Side-chain swaps in a minibinder against a DUF2513 domain-containing protein

The target is a DUF2513 domain-containing protein from Lactobacillaceae.

Target sequence: MEFNKNVVRILLINIENKQLSDDFLNVLTAKNVHDNIQESLEYVEYYLHILSEGGFIDLIENGEIFINRLTYKGQSLLDNIRNQQVWDTVLAKTSKLNSVSLDVISITAENVVLELIDI

Starting binder sequence: GPEDQREVADILHQLDGMLLYAKRNGELTRRQRRLARRIKDLAFELARRIRRPGDPRVAELRREIQRLFDELDRAAEEARRERARTGGPVPD

Here is the predicted structure of the unmutated complex.
Amino acid sequence: MEFNKNVVRILLINIENKQLSDDFLNVLTAKNVHDNIQESLEYVEYYLHILSEGGFIDLIENGEIFINRLTYKGQSLLDNIRNQQVWDTVLAKTSKLNSVSLDVISITAENVVLELIDI
Amino acid sequence: GPEDQREVADILHQLDGMLLYAKRNGELTRRQRRLARRIKDLAFELARRIRRPGDPRVAELRREIQRLFDELDRAAEEARRERARTGGPVPD
């Protein structure tokens, strides 16, 4: 299965939105953060596990996934890729590869940001 | 294991049900929201620690979560009484 970078970005955005609202009283599940994703719920659950294993989100599982929040690492990634210019550049830089990891995407986003602020 | 997480899932479901009920009835107060945030924080802490055999904080967390649920019940009862007295949504 080819790595879907856009699903990762959408999931991070959806989790942030839910954790910041007064509606964060709801238990966050895969269904709660599935918004604006055309893939199946099971496909989304796969990416939630990848995000958790990479240290980007905090979750537990007992027959279903419960999401706590973005970790510091997850928030840092989102802060960089929320900017559309950064995201478009990350996509362009990584499009030549058959597959890239979350850690490579994170490092690439940091480098793109540093280039934009002329460091 | 999976059964280790069932206790935490049950806590989160109970909390969600209580707060959705209060919200639908115009009885959700700032005190209830603060208690709910605290319970959620402790529940996820419990989930992290329950995987460690013999962690002494597990029993402490269970007791504190129960105490906070008792406080939440009392806050919910106060809000219900206030709504009944005024006939409108409870002030925050």

Nothing here is measured: the structures and the effects on binding are all computed predictions.

(1) The first design carries F44E. Phe44, on helix 2 of the binder, lies against the target's Ile60, Phe66, Ile67 and Asn68. In the prediction, F44E renders the binder less sticky toward the target than the starting design, and it is dropped. No reliable bound arrangement emerges, probably because a charged carboxylate is a poor partner for these largely nonpolar strand residues.

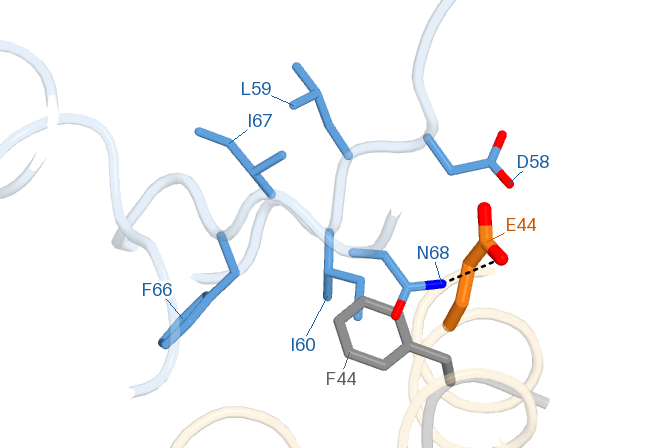
The F44E swap near target Ile60, Phe66, Ile67 and Asn68, with the old side chain gray, the new one orange and the target's residues blue. These views use one predicted model apiece and draw its polar contacts as dashes; only those that persist from model to model count as bonds in the text.

(2) This design combines R6V, D16E and R48L. On binder helix 1, Arg6 grazes target Asn62 and Asp16 rests on target Val27, while Arg48 on helix 2 forms a salt bridge with target Asp58. Think of the trio as a predicted downgrade to binding; it is not kept. The binder cannot be placed with confidence. Leucine cannot sustain the salt bridge, but any of the swaps could be responsible.

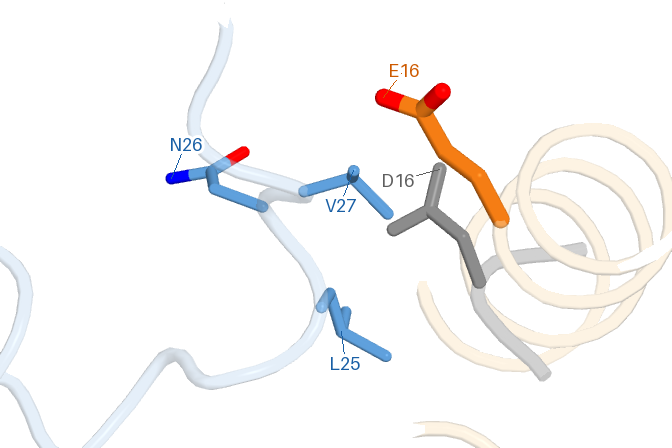
The D16E swap beside target Leu25, Asn26 and Val27.

(3) Here R6V accompanies K40E and F44R. Binder Arg6 brushes target Asn62, binder Lys40 skims target Phe24 and Asn26, and binder Phe44 covers the patch around target Ile60 and Phe66. The variant is predicted to bind far less avidly than the best design so far and is discarded. Its position on the target is uncertain. A charge at binder position 44 is again a plausible cause, although the other swaps may contribute.

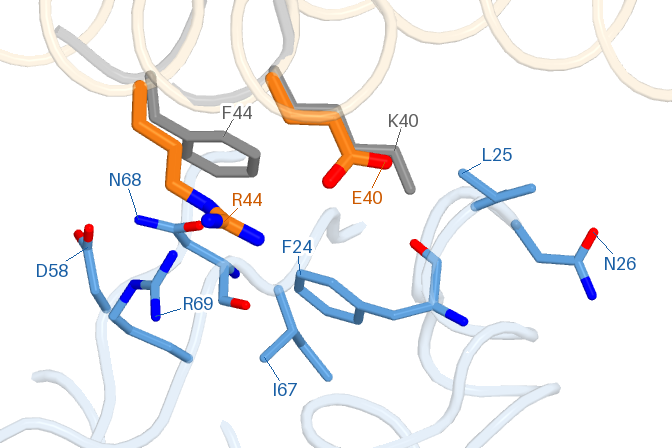
F44R and K40E, laid onto the earlier design's pose, with target Phe24, Asn26, Asp58, Ile67 and Asn68.

(4) F44L puts a smaller nonpolar side chain in place of the binder ring that meets target Ile60, Phe66, Ile67 and Asn68. In this mutant, predicted target binding is roughly preserved, and Phe44 stays. Leu44 retains only target Ile60, and the binder shifts: the backbone at its Asp4 and Glu7 hydrogen bonds to target Asn62, and at Gln5 to the backbone of target Gly63. Binder Gln5 and Val8 leave target Ile60, and binder His13 leaves target Phe66. Leucine's nonpolar character, helped by the new bonds, may explain why it is tolerated where glutamate is not.

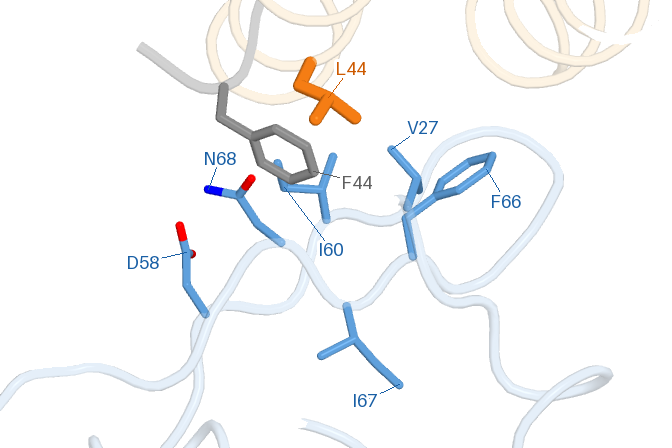
The F44L swap among target Ile60, Phe66, Ile67 and Asn68.

(5) K23Y, L28A and R48Q come together. Binder Lys23 and Arg48 form salt bridges with target Asp23 and Asp58, respectively, while Leu28, in a binder loop, has no lasting contact. As modelled, the swaps leave the binder about as sticky as before, and none is retained. Tyr23 leans on target Leu25, and Gln48 only just reaches target Asp58. The salt bridges seem dispensable here, though the tyrosine's packing could mask their loss.

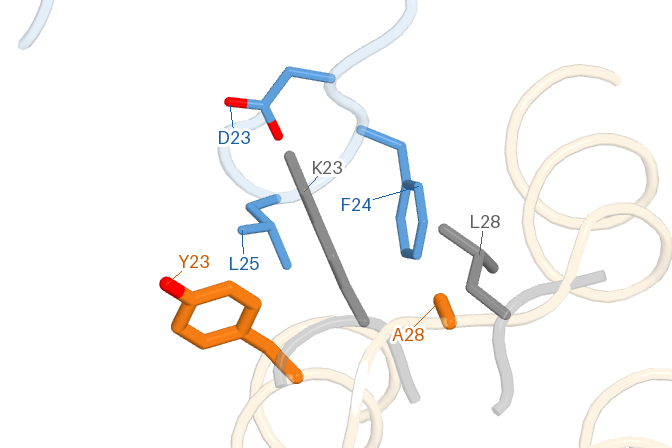
The K23Y and L28A swaps with target Asp23, Phe24 and Leu25.

(6) K40M removes the charge from a helix 2 residue in glancing contact with target Phe24 and Asn26. Think of it as a neutral swap for predicted binding, so Lys40 remains. Met40 settles against target Leu25, but this added nonpolar contact apparently offers little net benefit.

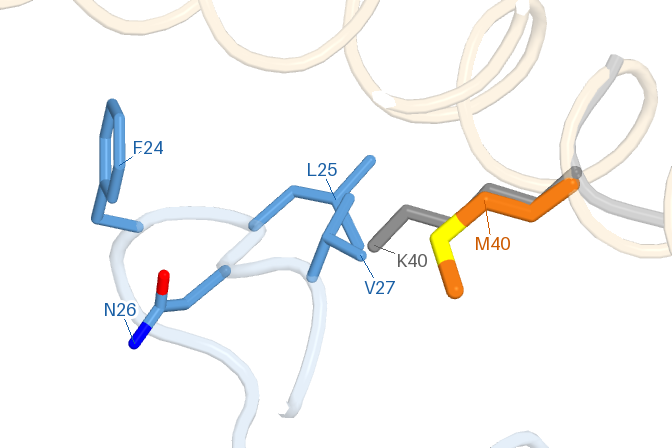
The K40M swap beside target Phe24, Leu25, Asn26 and Val27.

(7) P2F alters the beginning of binder helix 1, where Pro2 lightly touches target Asn62. The P2F variant is expected to bind about as well as the best design so far and is not carried forward. Phe2 rests against target Leu59, perhaps too near the edge of the interface to matter.

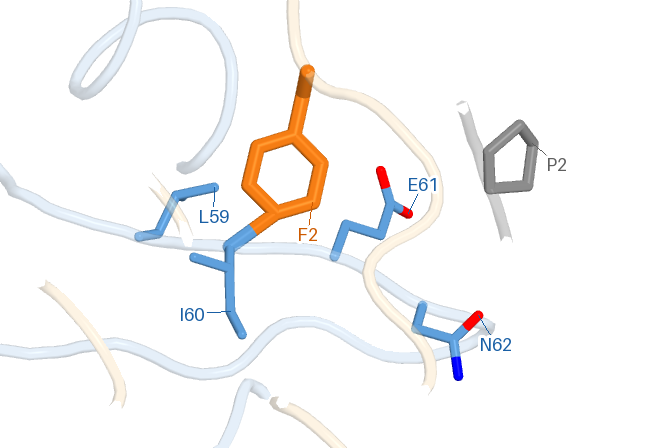
The P2F swap, with the old binder laid onto the new pose, near target Leu59, Ile60, Glu61 and Asn62.

(8) L19K places a charge on helix 1, where Leu19 sits against target Leu25. The mutant's computed binding is essentially preserved, and the swap is set aside. Lys19 still contacts Leu25 and forms a salt bridge with target Asp23, while binder Lys23 loses its own bridge to that residue. One ion pair appears simply to replace another.

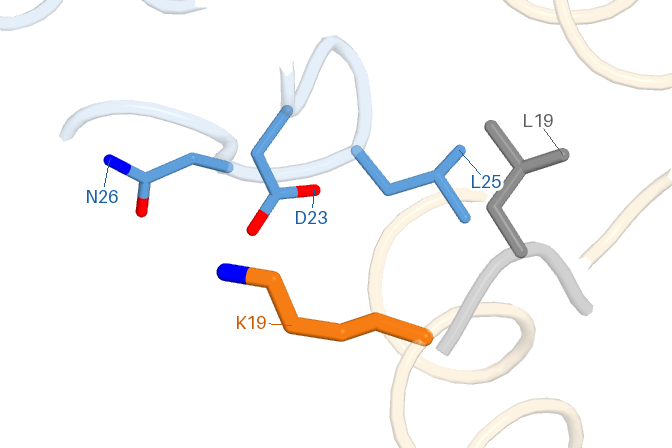
The L19K swap with target Asp23, Leu25 and Asn26.

(9) Q5W, L28Y and K40W all introduce aromatic rings. Binder Gln5 lies on target Ile60, binder Leu28 has no stable partner, and binder Lys40 grazes target Phe24 and Asn26. The swaps render the binder less sticky in the prediction, so the starting design stands. No dependable complex is obtained. The tryptophans may be too bulky, but the individual effects cannot be separated.

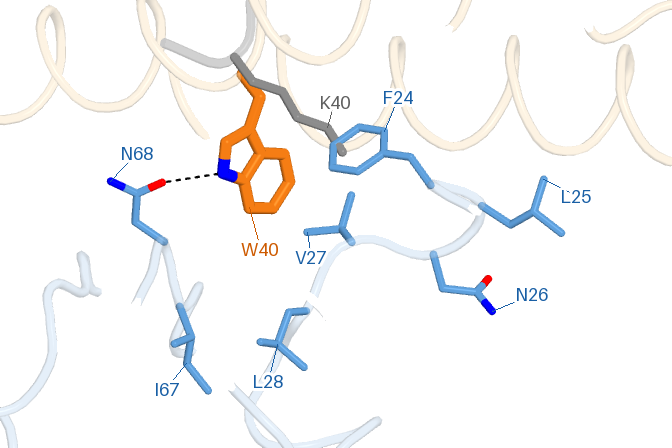
The K40W swap near target Phe24, Leu25, Asn26, Ile67 and Asn68.

(10) Q5L exchanges the polar helix 1 glutamine that rests on target Ile60 for a nonpolar residue of similar size. Think of Q5L as a predicted upgrade to binding; this becomes the best design so far. Leu5 only brushes target Glu61 and Asn62, so the contacts do not explain the gain. Leucine's strong preference for helices is one possible contribution.

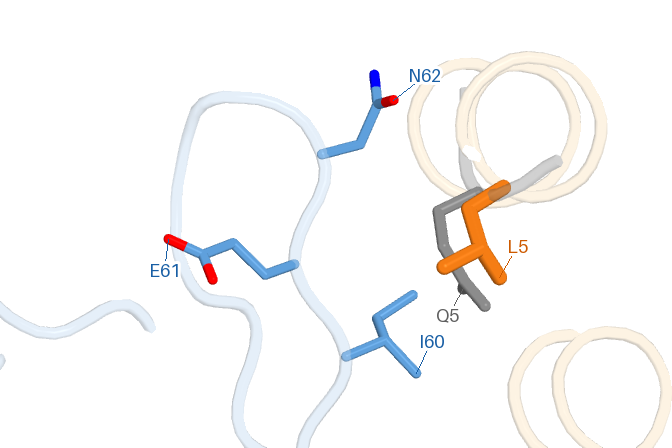
The Q5L swap beside target Ile60, Glu61 and Asn62.

(11) R33K, made with Leu5 in place, changes a helix 2 arginine that scarcely reaches target Asp22. The variant is predicted to bind about as avidly as the best design so far, and Arg33 is retained. Lys33 has the same marginal contact, suggesting that either positive side chain serves in this setting.

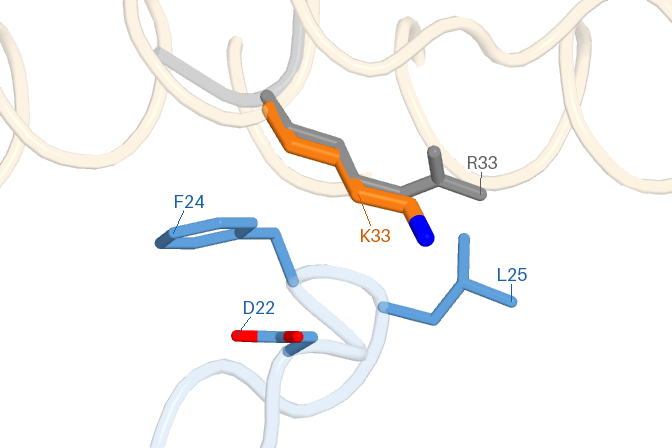
The R33K swap with target Asp22, Phe24 and Leu25.

(12) H13R replaces a helix 1 histidine that hydrogen bonds to target Glu64 and lies against target Phe66. In this mutant, predicted target binding is enhanced, and Arg13 joins Leu5 in the best design so far. Arginine keeps the Phe66 contact, forms a salt bridge with Glu64 and hydrogen bonds to the backbone of target Asn62. It probably suits the site because its long hydrocarbon stem can cover the ring while its charged tip reaches polar partners.

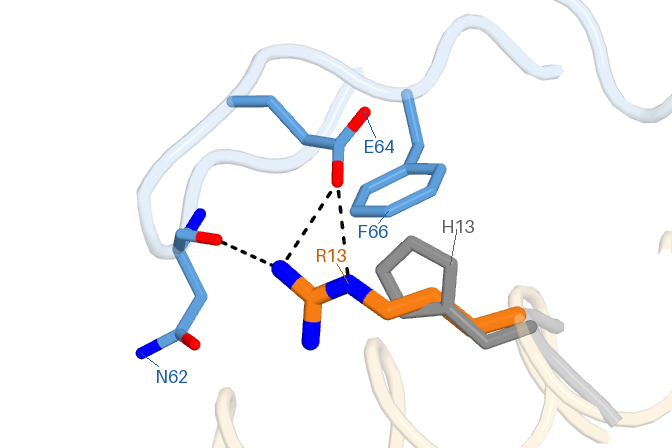
The H13R swap among target Asn62, Glu64 and Phe66.

(13) F44S substitutes a small polar side chain for the binder ring that spans target Ile60, Phe66, Ile67 and Asn68. As computed, F44S renders the binder far less sticky and is rejected. The binder has no well-defined placement. Taken with the glutamate and leucine variants, this suggests that position 44 needs nonpolar bulk.

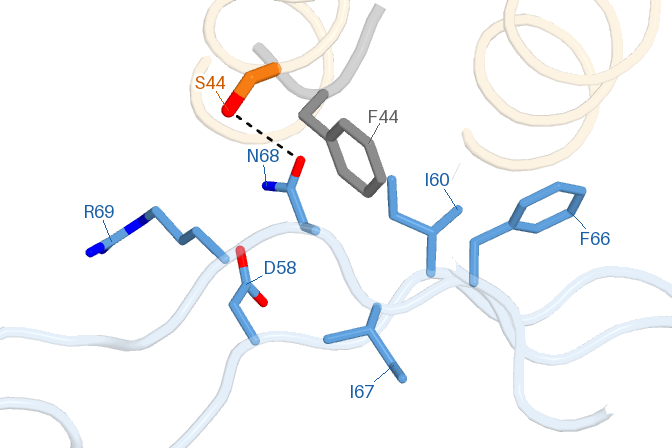
The F44S swap facing target Ile60, Phe66, Ile67 and Asn68.

(14) L12F enlarges the helix 1 residue that nestles against target Val27 and Phe66. Think of it as a large downgrade to predicted binding; Leu12 stays. Phe12 touches the same partners, but neighboring binder Arg13 loses its salt bridge to target Glu64 and its contact with Phe66. The ring seems to crowd a site that leucine already fills, at its neighbor's expense.

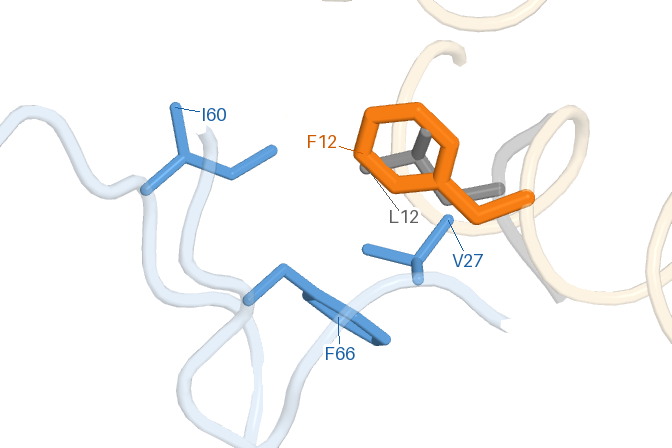
The L12F swap with target Val27, Ile60 and Phe66.

(15) This design combines L19Q, E27I and L61I. Binder Leu19 contacts target Leu25, whereas the binder's Glu27, in a loop, and Leu61, on helix 3, have no persistent target contact. The variant is expected to bind far more avidly than the best design so far, and all three swaps are carried forward. Gln19 still meets Leu25, and neither isoleucine engages the target steadily. Binder Leu15 now reaches target Val27, binder Leu20 meets target Leu25, and the backbone of binder Arg33 hydrogen bonds to target Asn26. The binder appears to seat more fully on this target loop, although this design alone cannot show which swap is responsible.

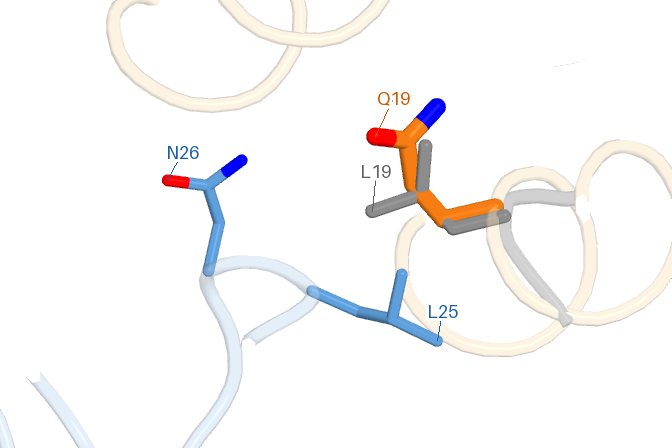
The L19Q swap beside target Leu25 and Asn26.

(16) R6N shortens a helix 1 residue that by now lies against target Asn62. The mutant's modelled binding is diminished, and Arg6 is kept. Asn6 hydrogen bonds to Asn62, but hydrogen bonds disappear between binder Arg33 and the backbone of target Asp22, and between binder Lys40 and target Asn68. The local gain may be outweighed by these losses along helix 2.

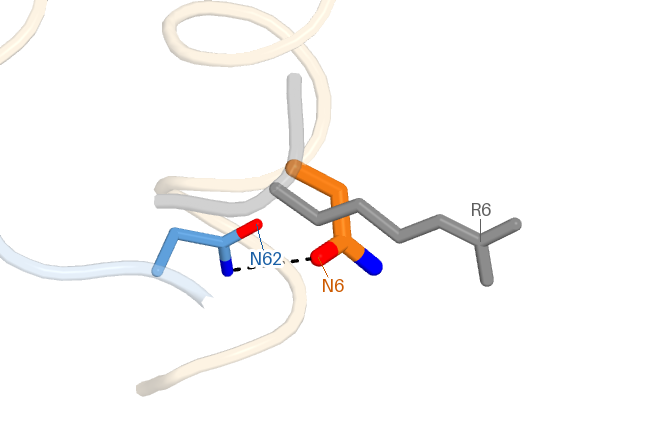
The R6N swap next to target Asn62.

(17) Q19L restores leucine where binder Gln19 touches target Leu25, leaving binder Ile27 and Ile61 in place. In the prediction, this renders the binder far less sticky, so Gln19 remains. Leu19 still contacts Leu25, but binder Leu20 no longer does, and binder Arg33 and Lys40 lose their hydrogen bonds to target Asn26 and Asn68, respectively. The reversal isolates glutamine as important in this background, perhaps through how it lets nearby residues settle. Polarity alone is an unlikely explanation, since lysine here was neutral in an earlier background.

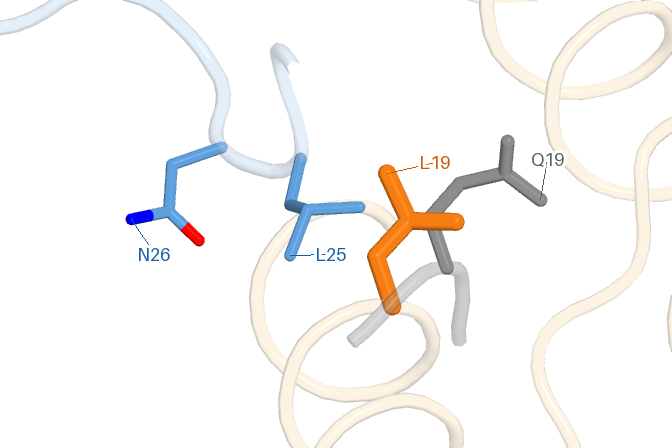
The Q19L swap beside target Leu25 and Asn26.

(18) A9I, D16N and K40I are made together. Binder Ala9 fits against target Asn62 and Phe66, binder Asp16 rests on target Val27, and binder Lys40 hydrogen bonds to target Asn68. The variant is predicted to bind far less avidly than the best design so far and is not adopted. Ile9 keeps only Phe66, Asn16 moves to target Asn26, and Ile40 lies on Asn26 and Val27. Binder Pro2, Val8 and Leu12 lose their respective contacts with target Asn62, Ile60 and Phe66, while binder Leu5 gains one with Asn62. Binder Arg37 hydrogen bonds to Asn68 but approaches the like charge of target Arg69. Bulk at position 9 may displace helix 1, though no swap is tested alone.

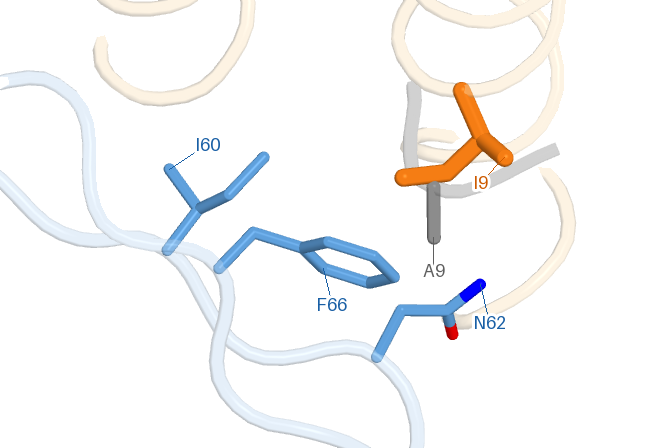
The A9I swap among target Ile60, Asn62 and Phe66.

The best design overall is design 15, which carries Q5L, H13R, L19Q, E27I and L61I. It is predicted to bind far better than the starting design, and its interface is modelled with confidence.

Final binder sequence: GPEDLREVADILRQLDGMQLYAKRNGILTRRQRRLARRIKDLAFELARRIRRPGDPRVAEIRREIQRLFDELDRAAEEARRERARTGGPVPD

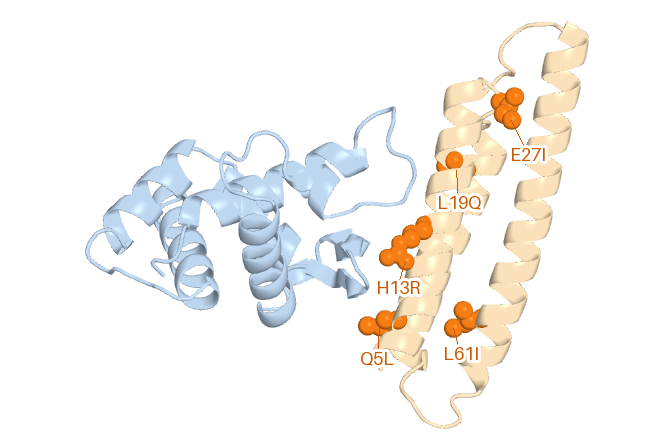
The whole final complex, with the target pale blue, the binder pale orange and the side chains that differ from the start as orange spheres.

The predictions favor a binder that covers target Ile60, Phe66 and Val27 with closely fitting nonpolar side chains, supplied here by Leu5, Val8, Ala9, Leu12, Leu15 and Phe44. Binder position 44 calls for hydrophobic bulk, either phenylalanine or leucine. Leucine is preferred to phenylalanine at position 12 and to glutamine at position 5. Around this core, the predictions favor arginine at position 13, which reaches target Glu64 and Asn62, and glutamine at position 19, which accompanies fuller contact with the target loop at Leu25 and Asn26. Arginine also fares better than asparagine at position 6.

The predictions disfavor a charged or small polar residue at binder position 44, a larger ring in place of Leu12 and a return to leucine at position 19. Enlarging Ala9 is suspect, though only from a combined design. A new local contact is often not enough: those at binder positions 2 and 40 bring no clear predicted gain, so each swap is best judged by what happens across the whole interface.